Target, Ubiquitin-related modifier 1: MAAPATVTVDVEFSGGLELLFGNVRRHRVTLPASKPDSEGAAKSTPDSASSPTANASSSPADVEFLIDYLARNLLKERVELFVENGSVRPGILVLINNTDWELEGEGEYVLQPNDEIVFISTLHGG

Starting nanobody, numbered sequentially along the chain: QVQLQESGGGLVQAGGSLRLSCAASGTTDGILEMGWYRQAPGKEREFVAAIYWDGLTNYADSVKGRFTISRDNAKNTVYLQMNSLKPEDTAVYYCAVDRINRERVTRSEYWGQGTQVTVSS

Here is the predicted structure of the unmutated complex.
């Protein structure tokens, strides 16, 4: 069976994070199953060492890609309360299928269909 | 484990008020939020209000301005003051607690047994 072009996961926000997402706790999120590895590099220079590696310039969607996707597409306001330095803000806990994401590879965990990803704020404000 | 004890439900005429209470006991460290959900006959359970560990509050649009959630910091007890009650508010009201274990980074939800609120027209 061919790999699907999208992956669908269940995302939950809790601890007050849901306020940043329209006060909706649970979201069924469908996103591209591949992320571009070198989108900026591929478009900025003709350096053959960085560009011609063929279609391998994409990789499977992972939690880091999901976080960026959520911040760009679902977040309603106050991005600094969700994202810091390209990842979740310190004080936000991430569970992948009820397991601390630190045990699953954090942002590098490759999303699987129907995964349950929970973001929990343990801090409010800034 | 967290145990929840709700009280304060009952029968009231439309326009009246009730105050619900929910006391949490047991392993209460790590409670991130306490709140209320309700379920009317034939409907799914829906969010009503929550209060977070730092005092921030959140309300469903249907109750905003009529219901007030508050907490007694010393007793791990949350209250729901329900004013200007409508027949549509008739439901079983459930207390809920989200607790996190920071060492294992696990989340547990605890639910009370529910208390009936009936608003007659």
């Amino acid at each position: 069976m061919a790999a699907p072009a999208t992956v669908t996961v269940d995302v939950e926000f809790s601890g007050g994070l849901e306020l940043l997402f329209g006060n909706v706790r649970r979201h069924r999120v469908t996103l591209p199953a591949s992320k571009p590895d070198s989108e900026g590099a591929a478009k900025s220079t003709p350096d053959s060492a960085s560009s011609p590696t063929a279609n391998a310039s994409s990789s499977p969607a992972d939690v880091e890609f999901l976080i960026d996707y959520l911040a760009r597409n679902l977040l309603k306001e106050r991005v600094e309360l969700f994202v810091e330095n390209g990842s979740v803000r310190p004080g936000i806990l991430v569970l992948i299928n009820n397991t601390d994401w630190e045990l699953e590879g954090e942002g590098e965990y490759v999303l699987q269909p129907n995964d349950e990803i929970v973001f929990i704020s343990t801090l409010h404000g800034g | 484990q967290v145990q929840l004890q709700e009280s304060g439900g009952g029968l009231v005429q439309a326009g009246g008020s009730l105050r619900l209470s929910c006391a949490a006991s047991g392993t209460t460290d790590g409670i991130l939020e306490m709140g209320w959900y309700r379920q009317a006959p034939g409907k799914e359970r829906e969010f009503v209000a929550a209060i977070y560990w730092d005092g921030l509050t959140n309300y469903a649009d249907s109750v905003k301005g009529r219901f007030t959630i508050s907490r007694d910091n010393a007793k791990n007890t949350v209250y729901l003051q329900m004013n200007s009650l409508k027949p549509e508010d008739t439901a079983v009201y459930y207390c809920a607690v989200d607790r996190i274990n920071r060492e294992r980074v696990t989340r547990s939800e605890y639910w009370g047994q529910g208390t009936q609120v009936t608003v007659s027209s």

The structures here are computed rather than measured, so read every effect on binding as a prediction.

## Trial 1

Problem: What does Y59->G + V105->P, in the binder's CDR2 and CDR3 loops, do to the starting design?

Solution: The pair is predicted to stabilize the complex and becomes the baseline for further mutations. Position 59 only grazes target N23 either way. Proline keeps valine's contact with target D100 but gives up L93, while the backbone of binder R107 gains a hydrogen bond to target N98. Proline may usefully stiffen CDR3, though neither mutation is tested alone.

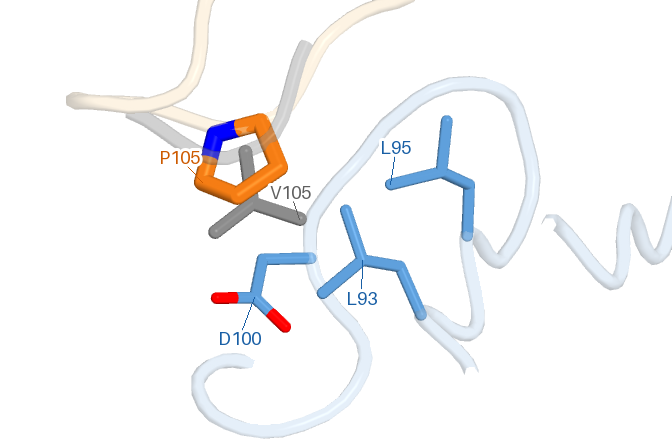
V105->P is shown with the old side chain gray, the new one orange, and target L93, L95 and D100 blue. Only one of the repeated predictions is pictured each time, with dashes for its possible hydrogen bonds; only those that persist from model to model count as bonds in the text.

## Trial 2

Problem: How does L56->G + R107->H, in CDR2 and CDR3, compare with the baseline?

Solution: The calculation strongly disfavors it, so the baseline stays. Binder L56 rests against target H124, and R107 forms a salt bridge with target E12 while touching I120. Glycine removes a packing side chain and histidine is mostly uncharged, but the variant cannot be placed reliably, leaving the cause uncertain.

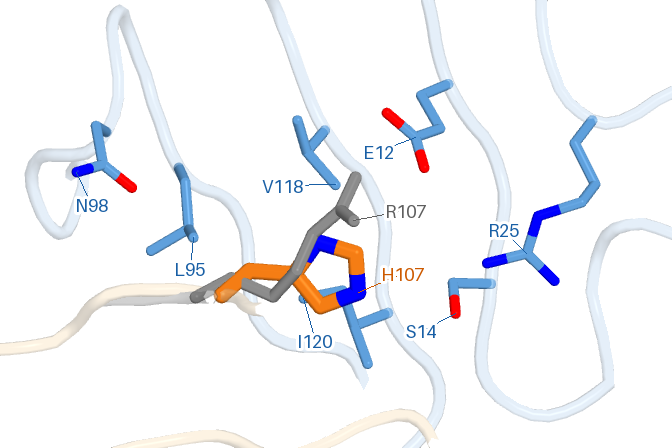
R107->H is shown with target residues including E12, R25, N98 and I120.

## Trial 3

Problem: What happens with R107->F alone, in CDR3?

Solution: This mutation is favored by the calculation and is carried forward. Arginine pairs with target E12 but also lies near the positive R25 and R26. Phenylalanine packs against target E12, S14, V118 and I120 and retains the backbone hydrogen bond to N98.

Elsewhere, binder D98 gains a hydrogen bond to target S14, E109 a salt bridge to target R25, and P105 a contact with target L95, while N58 leaves target L19. A neutral ring plausibly suits this partly hydrophobic strand surface and relieves charge repulsion.

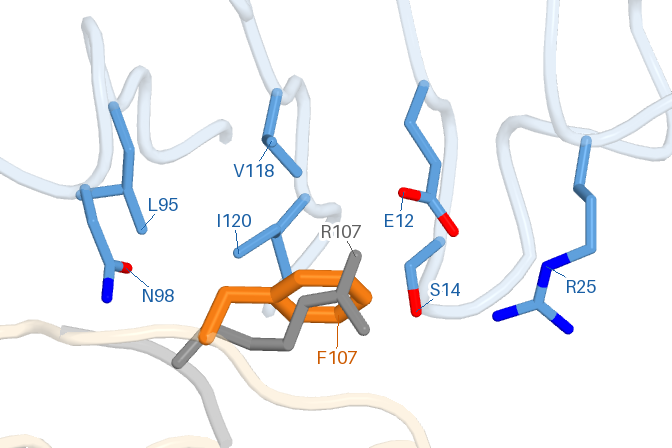
R107->F is shown with target residues including E12, S14, V118 and I120.

## Trial 4

Problem: What is the effect of placing two aromatic residues in CDR3 with I100->F + R102->Y?

Solution: Predicted stability is essentially unchanged, and the baseline is kept. Binder position 100 extends its packing from target L93 to L95 and I120 as well, while position 102 loses its faint contact with target T122. Binder P105 comes away from target L95 and D100, so gains and losses may cancel.

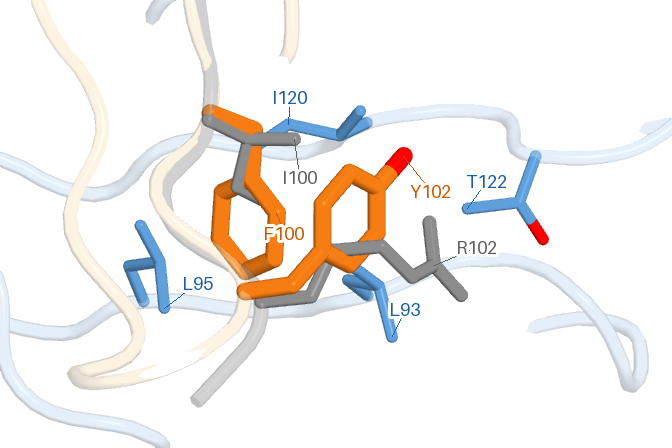
I100->F + R102->Y is shown with target L93, L95, I120 and T122.

## Trial 5

Problem: How does Y52->N + E109->V, in CDR2 and CDR3, fare?

Solution: It is predicted to destabilize the complex greatly and is dropped. In the baseline, Y52 covers target G15, G16 and H124 and hydrogen-bonds to E18, while binder E109 forms salt bridges with target R25 and R26. No dependable arrangement emerges for the variant, but losing either the ring or the charge could be costly.

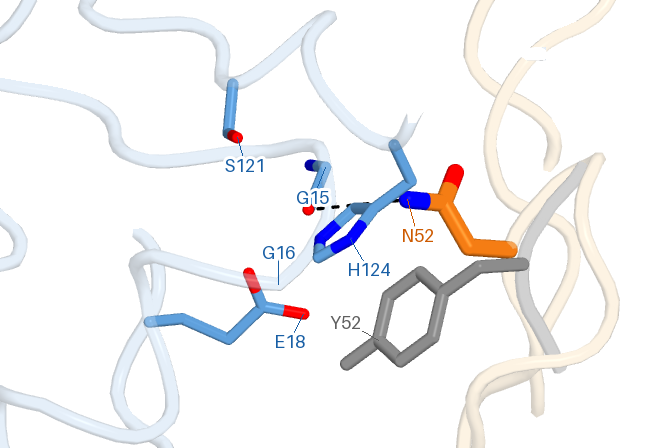
Y52->N is shown with target G15, G16, E18, S121 and H124.

## Trial 6

Problem: What follows from E33->D + D98->W, in CDR1 and CDR3?

Solution: The pair is heavily disfavored, and the baseline stands. Binder E33 hydrogen-bonds to the backbone of target G15, and D98 engages target S14 and R25. Aspartate may be too short at 33, and tryptophan cannot supply a salt bridge at 98. The variant's placement is too uncertain to check either idea.

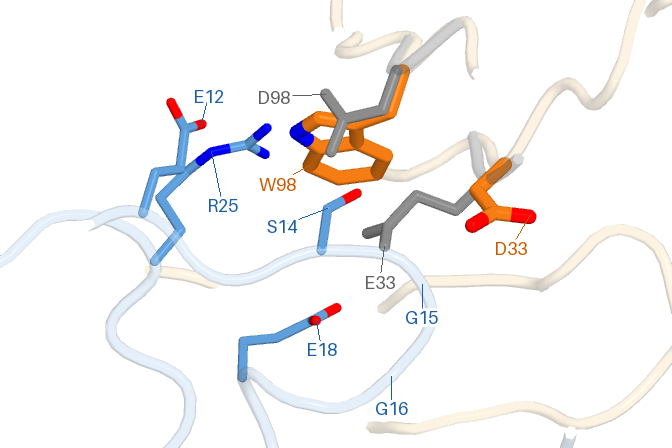
E33->D + D98->W is laid onto the earlier design's pose, with target residues including S14, G15, E18 and R25.

## Trial 7

Problem: What does L32->F + Y52->K, in CDR1 and CDR2, do?

Solution: A large destabilization is predicted, so neither mutation is kept. Binder L32 lies against target I120, where phenylalanine may be too bulky. Lysine lacks the flat ring that Y52 lays over target G15 and G16. Both explanations are tentative because the model finds no convincing position for this binder.

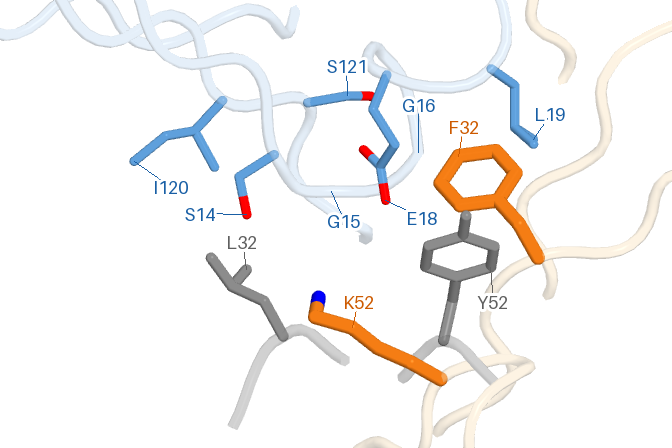
L32->F + Y52->K is shown with target residues including G15, G16, E18 and I120.

## Trial 8

Problem: How does the complex respond to L32->I + R102->Y, in CDR1 and CDR3?

Solution: The calculation favors the pair, which joins the baseline. Leucine's packing against target I120 gives way to light isoleucine contacts with S14, G15 and I120. Position 102 just brushes target T122 before and after. Binder I100 now reaches target I120, and P105 trades target L95 for L93. The benefit may come from the loops settling differently, but it cannot be assigned to either mutation.

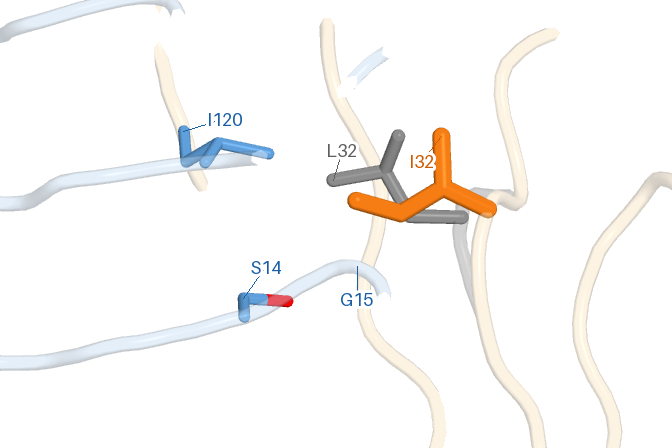
L32->I is shown with target S14, G15 and I120.

## Trial 9

Problem: What is the result of D54->N + F107->P, in CDR2 and CDR3?

Solution: It is strongly disfavored and is set aside. Binder position 54 loses its hydrogen bond and packing with target H124. Proline at 107 touches target L95 and I120, giving up E12, S14, V118 and the backbone bond to N98, perhaps because it lacks both an aromatic ring and an amide hydrogen. Binder E33 and Y37 also lose hydrogen bonds, and new contacts elsewhere apparently fail to compensate.

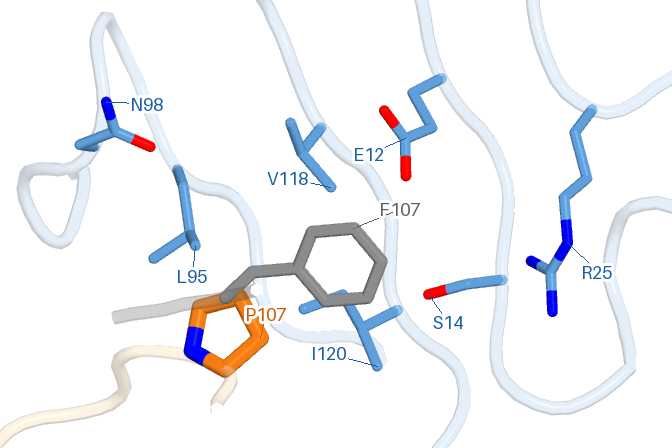
F107->P is shown with target residues including L95, N98, V118 and I120.

## Trial 10

Problem: What if the CDR2 mutation has a different CDR3 partner, as in D54->N + T106->S?

Solution: The complex is predicted to be far less stable, and the baseline remains. Binder N54 again lets go of target H124, as does Y52, although W53 gains hydrogen bonds to the target backbone. Threonine packs against target N98, whereas serine only skims L95 and N98. The repeated loss suggests that H124 prefers an acidic partner, though D54->N is not isolated.

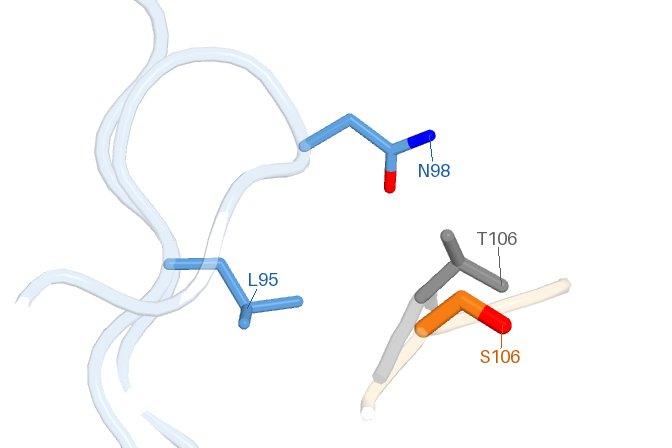
T106->S is shown with target L95 and N98.

## Trial 11

Problem: How does D98->N + T106->H, both in CDR3, perform?

Solution: The calculation disfavors it by a wide margin, so it is discarded. Binder position 98 keeps its hydrogen bond to target S14 but loses its salt bridge to R25, as does binder E109. Histidine adds a hydrogen bond to target N98, and binder E33 picks up R25. Removing the charge may cost more than these contacts return.

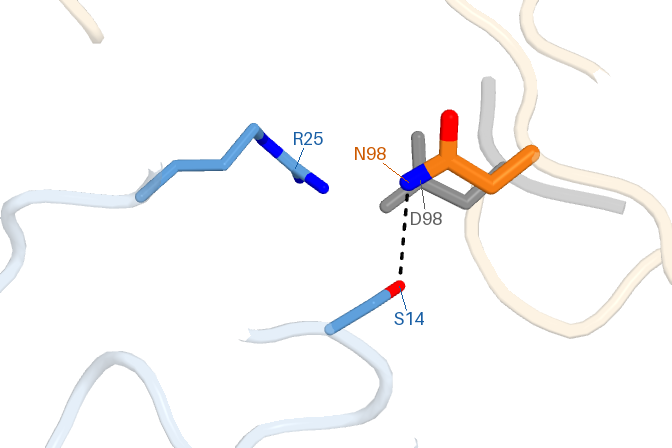
Binder D98->N is shown with target S14 and R25.

## Trial 12

Problem: What comes of Y52->I + T106->K, in CDR2 and CDR3?

Solution: This pair is predicted to destabilize the complex severely and is not adopted. Neither new residue holds a stable contact, whereas Y52 covers target G15, G16 and H124 and T106 meets target N98. Binder D54 also loses its hydrogen bond to H124. A branched side chain may be a poor substitute for a flat ring over exposed glycines.

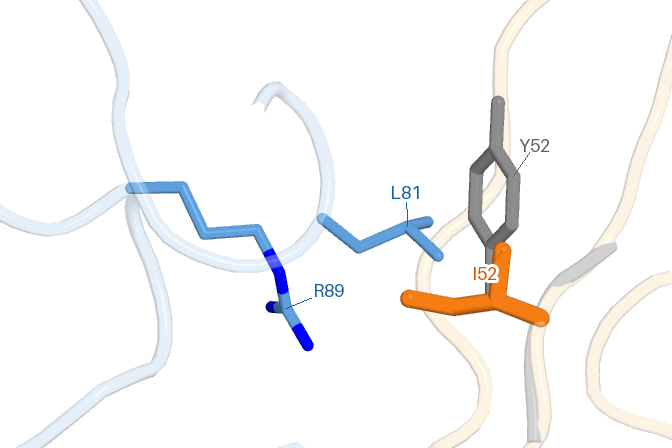
Y52->I is shown with the old binder laid onto the new pose, alongside target L81 and R89.

## Trial 13

Problem: What happens with E33->P + P105->V, which alters CDR1 and restores a starting residue in CDR3?

Solution: It is sharply disfavored, leaving the baseline as it is. Proline cannot reproduce the hydrogen bonds from binder E33 to target S14 and G15. Valine replaces the proline resting on target L93 and D100 and may loosen CDR3. Without a trustworthy model of the variant, these effects remain conjecture.

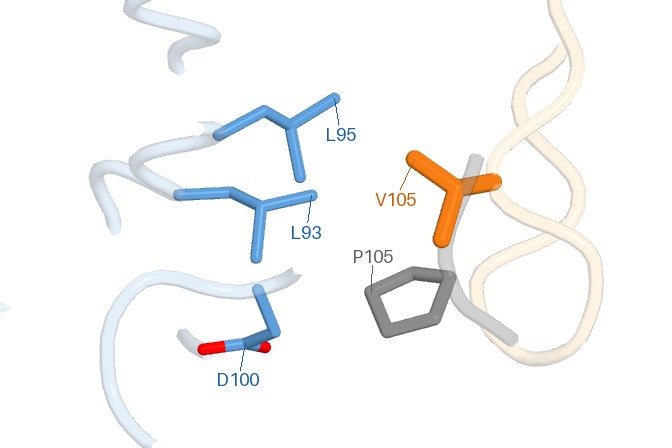
P105->V is shown with target L93, L95 and D100.

## Trial 14

Problem: What does relocating a ring within CDR3, through I100->F + F107->L, do?

Solution: A major loss of stability is predicted, and the baseline holds. Binder F100 adds target L95 to its contacts, but L107 retains only target S14 and I120, losing E12, V118 and the bond to N98. Binder P105 also leaves target L93. Since I100->F belongs to a neutral pair in trial 4, losing the ring at 107 is the likelier cause.

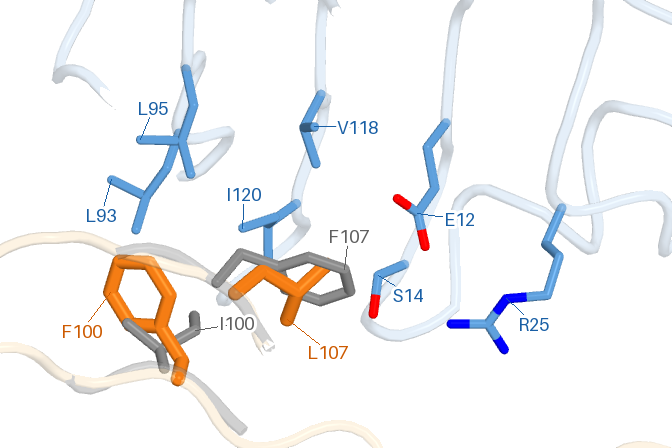
I100->F + F107->L is shown with target residues including E12, L93, L95, V118 and I120.

## Trial 15

Problem: How does E33->Y, in CDR1, fare on its own?

Solution: The calculation strongly disfavors it, and E33 stays. Glutamate hydrogen-bonds to target S14 and the G15 backbone, while tyrosine simply leans on target R25. Those bonds appear to outweigh any repulsion between binder E33 and nearby target E18.

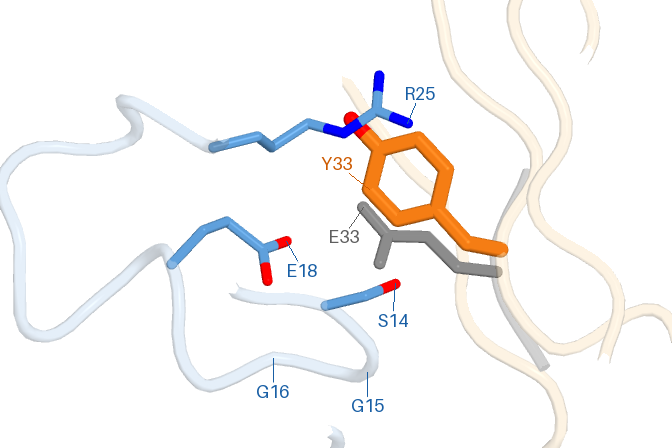
E33->Y is shown with target S14, G15, G16, E18 and R25.

## Trial 16

Problem: What is the effect of I32->Y + F107->L, in CDR1 and CDR3?

Solution: The pair is predicted to destabilize the complex greatly and is left behind. Tyrosine turns light contacts into a hydrogen bond with target S14 and packing against G15 and I120. Leucine keeps target I120 and the backbone bond to N98 but loses E12, S14 and V118, and binder I100 leaves target L93. Together with trial 14, this suggests that the broad coverage of F107 matters.

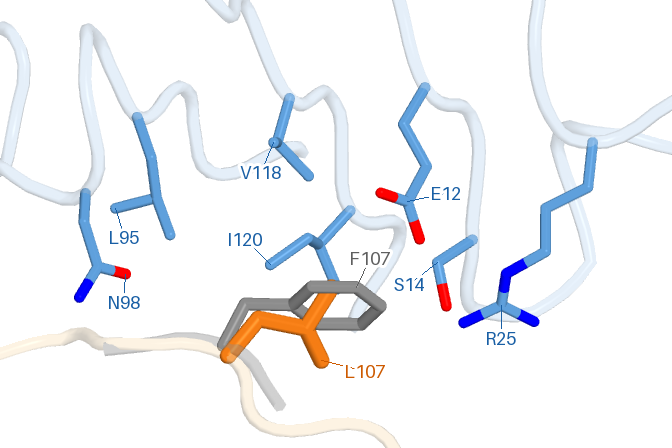
F107->L is shown with target residues including E12, S14, N98, V118 and I120.

## Trial 17

Problem: How does D98->E + E109->L, both in CDR3, compare with the baseline?

Solution: It is heavily disfavored and is not retained. Binder D98 bonds to target S14 and R25, and E109 pairs with target R25 and R26. A longer acid may fit poorly, and leucine cannot form salt bridges, but the variant's position is too doubtful to reveal the cause.

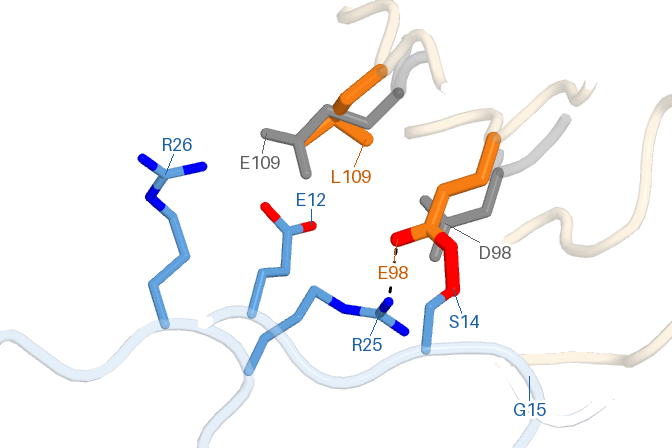
D98->E + E109->L is shown with target E12, S14, G15, R25 and R26.

## The final design

The best design is the baseline from trial 8: QVQLQESGGGLVQAGGSLRLSCAASGTTDGIIEMGWYRQAPGKEREFVAAIYWDGLTNGADSVKGRFTISRDNAKNTVYLQMNSLKPEDTAVYYCAVDRINYERPTFSEYWGQGTQVTVSS

It carries L32->I + Y59->G + R102->Y + V105->P + R107->F. The calculation favors it greatly over the start and models its interface with confidence.

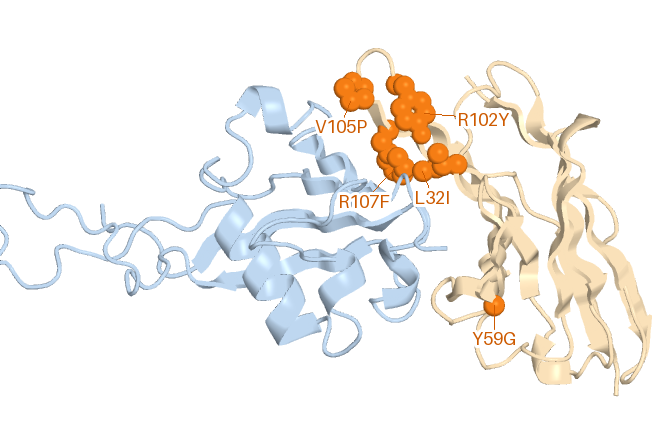
The whole final complex is shown with the target pale blue, the binder pale orange, and side chains that differ from the start as orange spheres.

## What this target wants

On the target's strands, the predictions favor hydrophobic packing from CDR3. The clearest case is binder F107, covering target E12, S14, V118 and I120, with I100 and P105 meeting target L93. Beside this patch, they favor acids at binder 98 and 109 facing target R25 and R26, and glutamate at 33 reaching target S14 and G15.

Around the target's G15, G16 and H124, the favored designs keep binder Y52 and D54. Binder W53 and L56 also pack here, although W53 is never varied.

The predictions argue against replacing the rings at 52 and 107, or neutralizing or resizing the interface acids, even when new contacts appear. Only R107->F and E33->Y are tested alone, so the other preferences are inferred from paired mutations.